# Substitutions in a nanobody against an HTH cro/C1-type protein

The target is an HTH cro/C1-type domain-containing protein, and the sequence shown may be only part of it. Its site combines strands and loops, with acidic residues alongside aromatic and aliphatic patches.

Target sequence: MTSLAERLMQRRLELNLSQEDLARMAGVSRMAISKIEMGLTQNPRADNLFTLAKALRCSPYWLQTGKTDTTDGFPSQDLTRPRVETQTYSYPKISWVNAGNWSEAIELDNKFNTEDWISTCKNAGGNAFWLDVKGDSMTAPSGLSITEGMSILVNPDAEVLPGKLVVARLLDSNEATFKKYIEDSGKRYLKPLNPQYPLIEINGNCEIIGVVVEARIEF

Starting nanobody (VHH): EVQLVESGGGLVQPGRSLTLSCAASGFVIDLFRMGWYRQAPGKQRELVAAIRSSRTNYADSVKGRFTISRDNAKNSIYLQMNSLRPEDTALYYCARIAIGYRGRRASVWGQGTQVTVSS

In silico complex, binder last:
Amino acid sequence: MTSLAERLMQRRLELNLSQEDLARMAGVSRMAISKIEMGLTQNPRADNLFTLAKALRCSPYWLQTGKTDTTDGFPSQDLTRPRVETQTYSYPKISWVNAGNWSEAIELDNKFNTEDWISTCKNAGGNAFWLDVKGDSMTAPSGLSITEGMSILVNPDAEVLPGKLVVARLLDSNEATFKKYIEDSGKRYLKPLNPQYPLIEINGNCEIIGVVVEARIEF
Amino acid sequence: EVQLVESGGGLVQPGRSLTLSCAASGFVIDLFRMGWYRQAPGKQRELVAAIRSSRTNYADSVKGRFTISRDNAKNSIYLQMNSLRPEDTALYYCARIAIGYRGRRASVWGQGTQVTVSS
């Protein structure tokens, strides 16, 4: 049986949240979360428990006790992490300049873009990030079209297969670019969805940063 | 299926040379950063050498002795290890390296090949 400390930490990490992130979402101090996770607070006040459970999208009863609710004679939900219609994940939004320099020897600070986080129900792994779409090279006249003003979620760990949308770094300019990865007649290309832009043949001139797994508009 | 398969490990005497090979399947290595890691008994796994496109990077402990290379036609990377020392004894892993917002990490691992340097 897990402890409150273990359940809180596990759930927080599953949602890709720092202690500071959770504190902000739940309206408590980071120190209060740290004390719970260190086992120093075993019976938090009910209002804090409910706000933490809401932020963690789980049952406050499960969070406090580790026990699942049951219902007599009715189909029950899986309550190991109950009352979650969807799990949410948060990923940082970064600039295209940083995406272009992402693969250099520069290590990113953990504090980089920490206030610019966007939530999604897509589990894109612990290394994913958002980019804002610039320009119209992926604006298509028909079919799939990813327009300026949208944000794209990039998963560096996803498999790069023909037909996937990718972000790649062009080695001659250190510029990151958003294109469709295709293979045709034994050759590989980065294809803009806008046919007014040229294909870029892949021949040692780029590296793949990640696969685009979601696009959304923020208002 | 994405796989990395190492070969070429073995027992060698100090001062000798050994070449490790890593064949990739299920992806094109030309598109990715690739590397060799090693793990000595009781130690953490450490990056030894990395290659991407035209650039290489080496751990200080192996600089000048080890050379990473890539053959895109065979979809393989290699580690040439010269002037081997007993402290180079480790399990060597081939890896595909991803860069996330929290730093460099391997996204695909091979099974490893043992290198033992002793007299």

All structures and binding effects described here are computed, not measured. Numbering is sequential along each chain rather than by an antibody scheme.

In the starting design, CDR1 meets a hydrophobic patch around target I208, CDR2 pairs with target E104 and E207, and CDR3 reaches target W102, W117, N127, D157 and E159. Each variant is made from the best design so far and compared with it.

## G100K

G100K puts a long, positive side chain in CDR3, where glycine only brushes target W102 and N127. The substitution is worth a look, because it is predicted to impair binding greatly. The variant cannot be placed reliably on the target, so its contacts are unknown. There may be too little room for lysine.

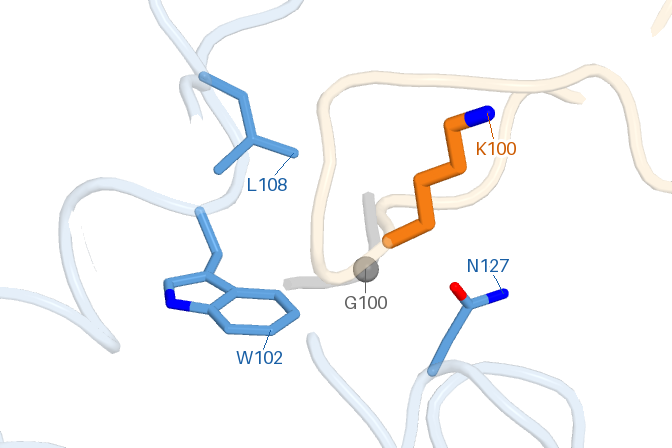
G100K near target W102, L108 and N127, with the old residue in gray, the new in orange and the target's residues in blue. Dashes in these pictures mark polar contacts in a single prediction; a bond that most other predictions lack is treated as absent in the text.

## R33T

R33T shortens a CDR1 arginine that grazes target S103, E104 and E207. Under this substitution, predicted affinity hardly moves. Threonine hydrogen-bonds to target E207 through both backbone and side chain, while binder L31 loses contact with target I202. These changes may offset each other, and R33 stays.

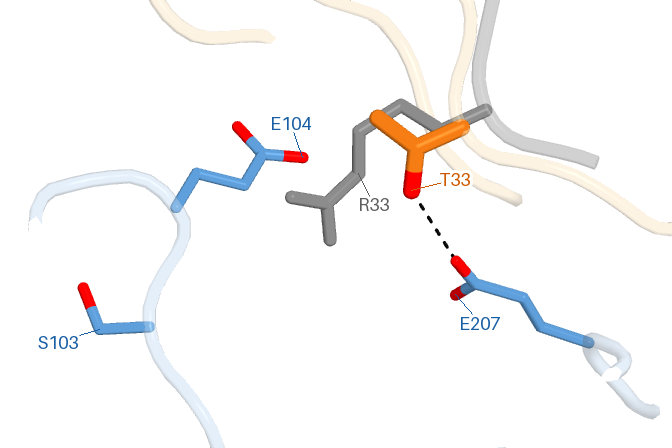
R33T with target S103, E104 and E207.

## D30N and R33Y

In CDR1, D30N neutralizes an aspartate that forms a salt bridge with target R188, and R33Y replaces the arginine lying loosely against target S103, E104 and E207. The likely effect is that binding gets weaker. No dependable model of the complex emerges. Either the lost charge or the bulky ring could be responsible, and neither substitution is kept.

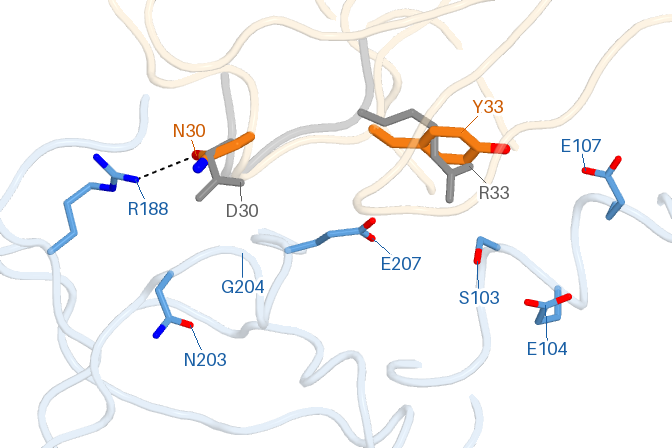
D30N and R33Y with nearby target residues, including S103, E104, R188 and E207.

## D30R

D30R reverses the charge of the CDR1 residue paired with target R188. It merits attention because it sharply impairs predicted binding. The variant's placement is uncertain, but a plausible cause is that attraction to target R188 becomes repulsion. The starting design remains the best so far.

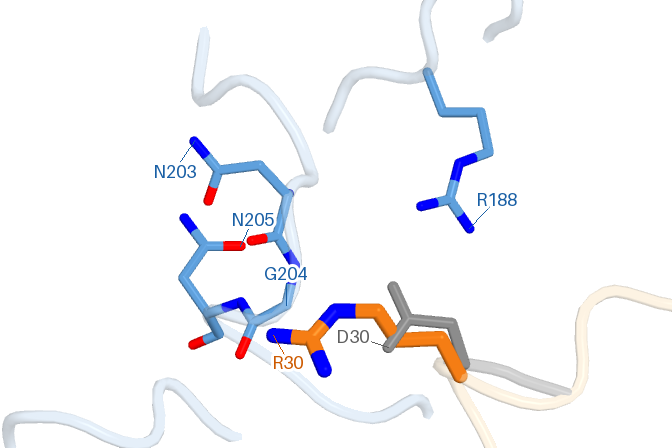
D30R laid onto the earlier design's pose, with target R188, N203, G204 and N205.

## R105Y

R105Y replaces a CDR3 arginine that rests on target N127 and forms a salt bridge with target D157. Under this substitution, predicted affinity moves far upward. Tyrosine lies against both residues and hydrogen-bonds to the aspartate. Its rigid ring probably covers this loop surface better while its hydroxyl preserves a polar link. R105Y is carried forward.

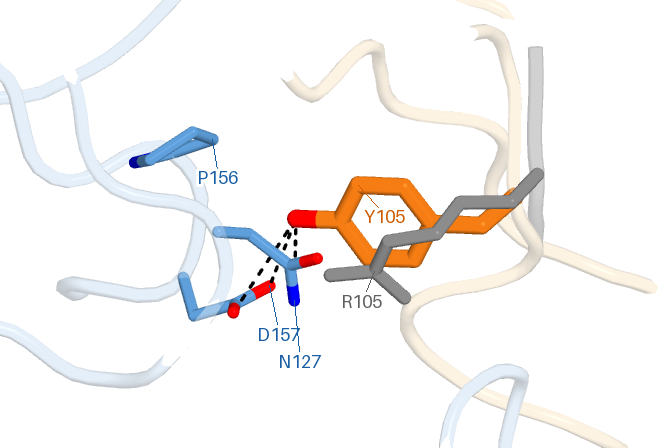
R105Y with target N127, P156 and D157, the old binder laid onto the new pose.

## L31M

L31M alters a CDR1 leucine that nestles against target Y181, I202 and I208 and shares a backbone hydrogen bond with the last. Binding is expected to get neither stronger nor weaker. Methionine preserves these contacts and also reaches target R188. The patch seems to accept either hydrophobic side chain, and L31 is retained.

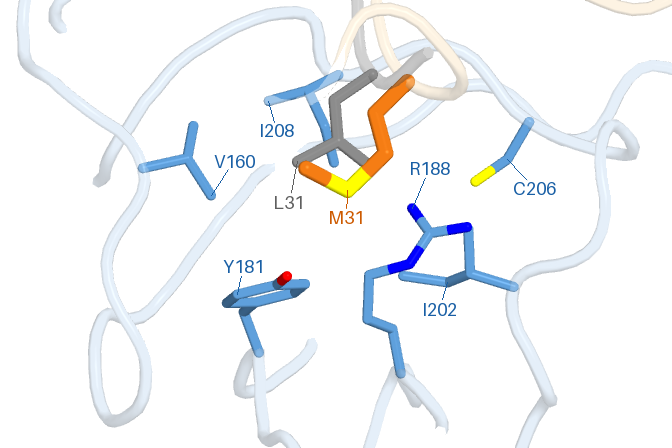
L31M among target residues including Y181, R188, I202 and I208.

## Y58V and I99F

Y58V changes a CDR2 tyrosine with no lasting target contact, and I99F changes a CDR3 isoleucine lying against target W102. The pair is worth a look, because it improves predicted binding. V58 skims target I106, and F99 keeps the tryptophan contact. An aromatic ring may suit that tryptophan better, though neither substitution is tested alone. Both are carried forward.

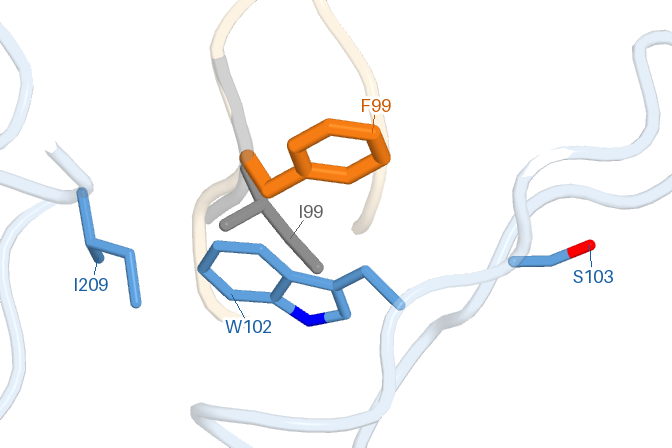
I99F with target W102, S103 and I209.

## R33H and R104H

R33H replaces the CDR1 arginine, which now forms a salt bridge with target E207 and hydrogen-bonds to the backbone of target S103, close to the like-charged target R169. R104H replaces a CDR3 arginine that hydrogen-bonds to the backbone of target I106 and L108 and, through its own backbone, to target D109.

Under the pair, modelled affinity moves downward. H33 only grazes target E207 and H104 target I106, although binder S53 gains contact with target L171. Histidine is probably too short to reach the former partners, but the loss cannot be assigned to one position. Both arginines stay.

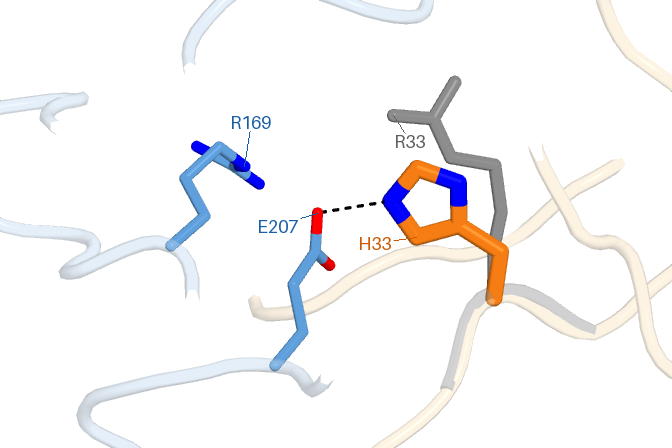
R33H with target R169 and E207, the old binder laid onto the new pose.

## R55D and A59K

In CDR2, R55D reverses a charge paired with target E104, and A59K lengthens an alanine that brushes target I106 and E107. The likely effect is that binding stays about the same. D55 has no stable target partner, while K59 forms a salt bridge with target E107. The new bridge may compensate for the lost one. Neither substitution is kept.

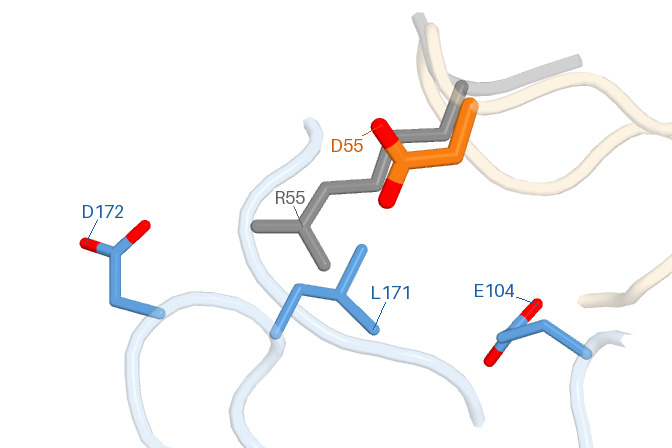
R55D with target E104, L171 and D172.

## S53F

S53F replaces a CDR2 serine that hydrogen-bonds to the backbone of target G204. It is of interest because it leaves predicted binding essentially unchanged. The ring spreads over target L171, N205, C206 and E207, and binder F32 gains contact with target I208. This packing may merely repay the lost hydrogen bond. S53 stays.

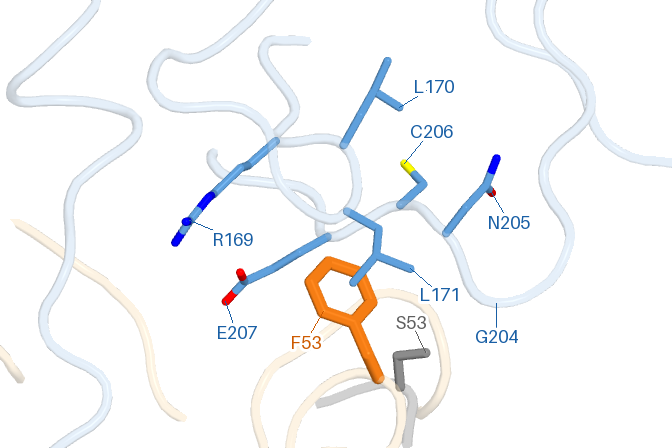
S53F among target residues including L171, G204, N205, C206 and E207.

## R33K

R33K keeps the positive charge of the CDR1 arginine that links target E207 and the backbone of target S103. Under this substitution, computed affinity moves downward. Lysine makes only glancing contact with either residue, which suggests that these bonds need the reach and branched head of arginine. The earlier tolerance of threonine comes from a design in which R33 is only loosely engaged. R33 is retained.

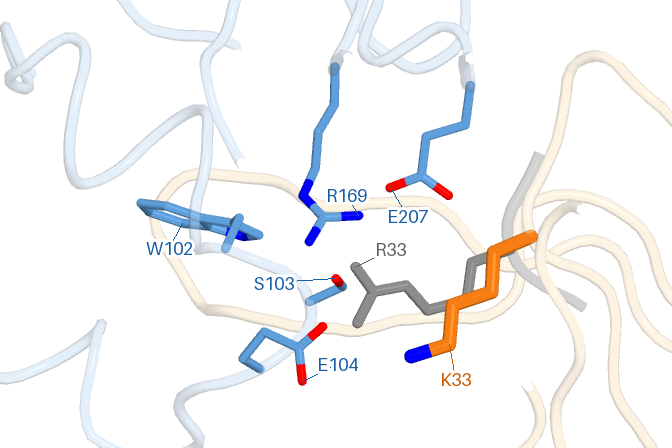
R33K with target W102, S103, E104, R169 and E207.

## N57W

N57W enlarges a CDR2 asparagine that lies against target E104 and I106 and hydrogen-bonds to the glutamate's backbone. Binding is predicted to get neither stronger nor weaker. Tryptophan covers target E104 and A105, and binder L47, A50 and S53 gain packing. However, binder R33 loses its bond to target S103, and binder R52 its salt bridge with target E104. The exchange of polar bonds for packing appears even, and N57 stays.

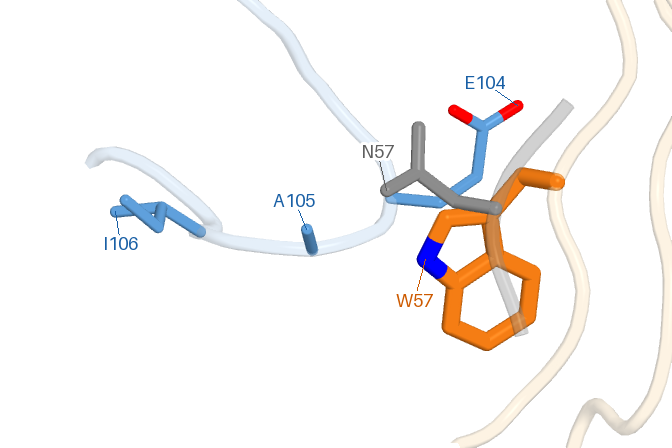
N57W with target E104, A105 and I106.

## G100S

G100S adds a small polar side chain to the CDR3 glycine that skims target W102 and N127. It deserves a look, because it improves modelled binding. Serine sits against target N127 and hydrogen-bonds to its backbone. Binder Y101 gains packing with target T114 and a hydrogen bond to the backbone of target G126, while binder S53 settles against target G204. The hydroxyl probably helps seat CDR3 without crowding it. G100S is carried forward.

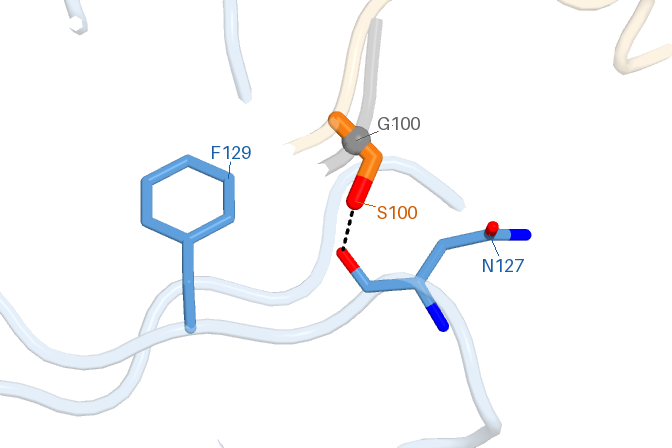
G100S with target N127 and F129.

## V58L

V58L lengthens a CDR2 valine in marginal contact with target I106. Under this substitution, predicted affinity scarcely moves. Leucine touches that residue just as lightly, and binder R52 loses its packing against target E104. The position seems peripheral, and V58 stays.

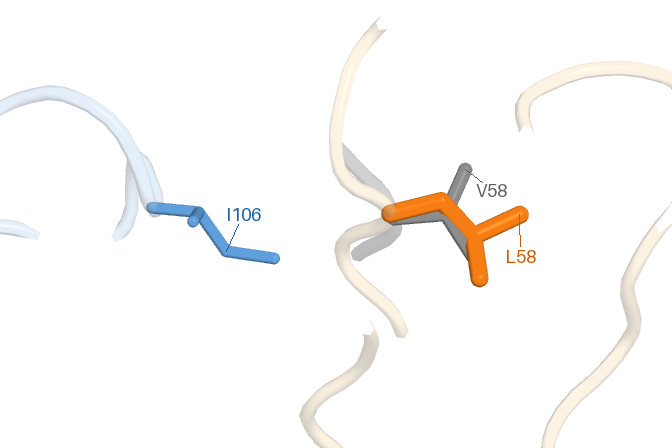
V58L beside target I106.

## R96Y

R96Y replaces the CDR3 arginine that forms a salt bridge with target E159. The expected effect is that binding gets much weaker. The complex cannot be modelled with confidence, so no new contacts can be described. Tyrosine lacks the charge for that bridge, which may be an important anchor. R96 is retained.

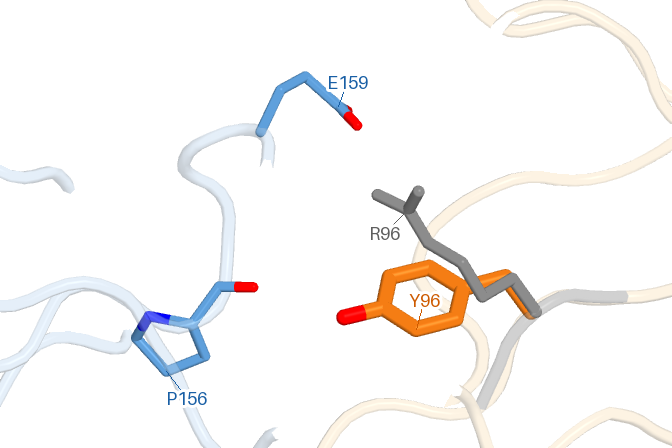
R96Y laid onto the earlier design's pose, with target P156 and E159.

## F99Y and R104N

In CDR3, F99Y adds a hydroxyl to the ring against target W102, and R104N shortens the arginine bonded to target I106, L108 and D109. The pair is worth noting, because it impairs predicted binding. Y99 keeps the tryptophan contact and both touches and hydrogen-bonds to target E207, while N104 only brushes target W102 and S103. Binder R33 loses its salt bridge with target E207, and binder D60 its backbone bond to target E107. Competition for the R33 partner or release of the target loop could explain the result. Neither substitution is kept.

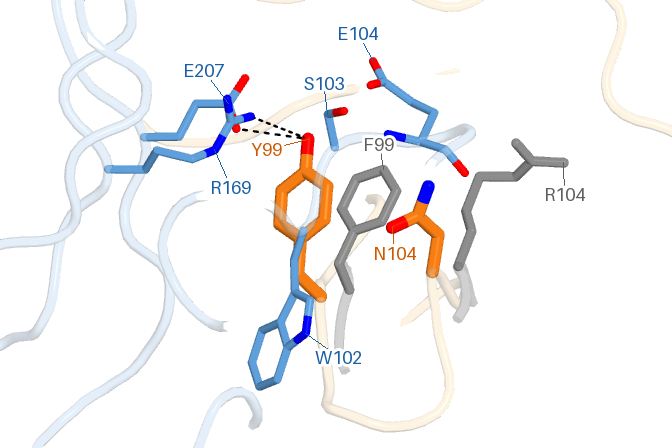
F99Y and R104N with target W102, S103, E104, R169 and E207, the old binder laid onto the new pose.

## A59Y and Y105N

A59Y enlarges the CDR2 alanine that grazes target I106 and E107, and Y105N removes the CDR3 ring lying on target N127 and D157. Under the pair, predicted affinity moves steeply downward. The binder shifts, with Y59 hydrogen-bonding to target E104 and resting on target A105, and N105 bonding to the backbone of target E104. Binder R33 turns from target S103 toward target W102 and E104. Loss of the ring is a plausible cause, given the R105Y result, but bulk at binder position 59 may contribute. The pair is dropped.

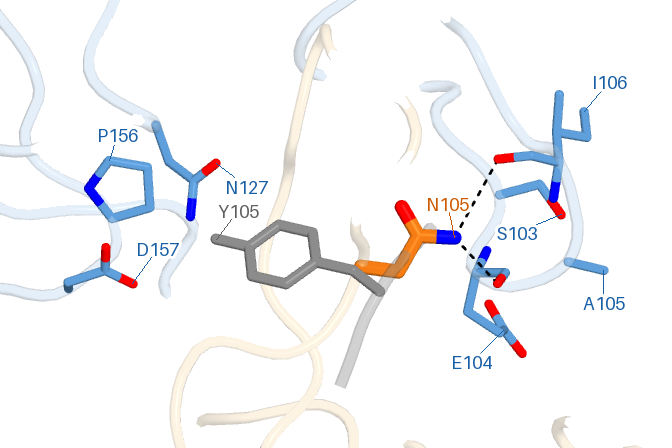
Y105N with target residues including E104, N127 and D157.

## S100R

S100R puts a long, positive side chain in place of the CDR3 serine bonded to the backbone of target N127. The predicted effect is that binding gets far weaker. Arginine still lies against that residue but loses the hydrogen bond. Binder F99 gains contact with target I94, A99 and F129, while binder N57 and D60 lose hydrogen bonds to target E104 and E107, respectively. Together with G100K, this suggests that a long, charged residue here disturbs how the binder sits. S100 stays.

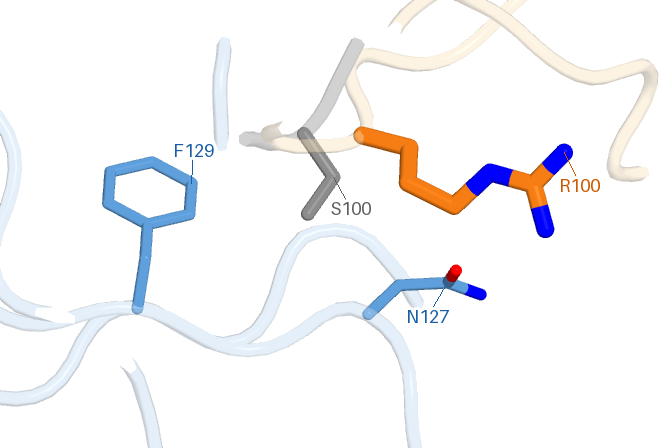
S100R with target N127 and F129.

## Y58V, I99F, G100S and R105Y together

The overall best design carries these four substitutions. It is predicted to bind far better than the starting design, and its interface is modelled with confidence.

Final sequence: EVQLVESGGGLVQPGRSLTLSCAASGFVIDLFRMGWYRQAPGKQRELVAAIRSSRTNVADSVKGRFTISRDNAKNSIYLQMNSLRPEDTALYYCARIAFSYRGRYASVWGQGTQVTVSS

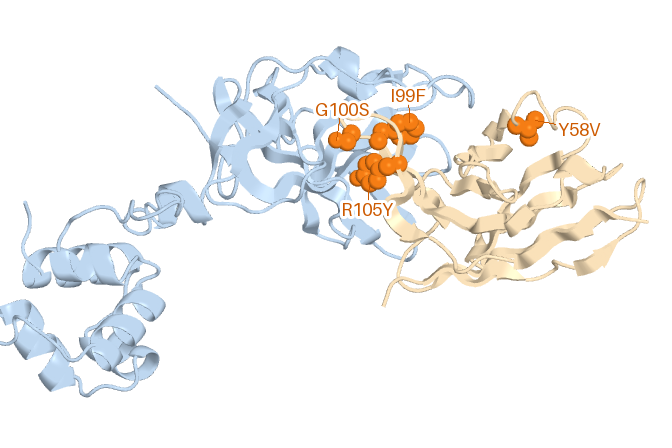
The whole final complex, with the target in pale blue, the binder in pale orange and the side chains that differ from the start as orange spheres.

## What this target wants from a binder

The predictions favor a CDR3 fitted closely around target N127, with a small hydrogen-bonding serine at binder position 100 and a tyrosine at 105 that also engages target D157. They favor phenylalanine at binder position 99 against target W102, although its benefit is not separated from that of Y58V.

Around this center, they favor arginines: binder R96 opposite target E159, binder R33 between target E207 and S103, and probably binder R104 along the target loop from I106 to D109. Binder position 31 takes leucine or methionine against the patch around target I208. Aspartate is preferred at binder position 30 in the starting design, though its salt bridge is not among the final contacts. CDR2 appears more tolerant, and extra aromatic packing at positions 53 or 57 brings no predicted gain.

The predictions argue against long, positive side chains at binder position 100, arginine at 30, and tyrosine in place of R96. Once binder R33 is engaged, even lysine is a poorer substitute, so side-chain shape appears to matter as well as charge.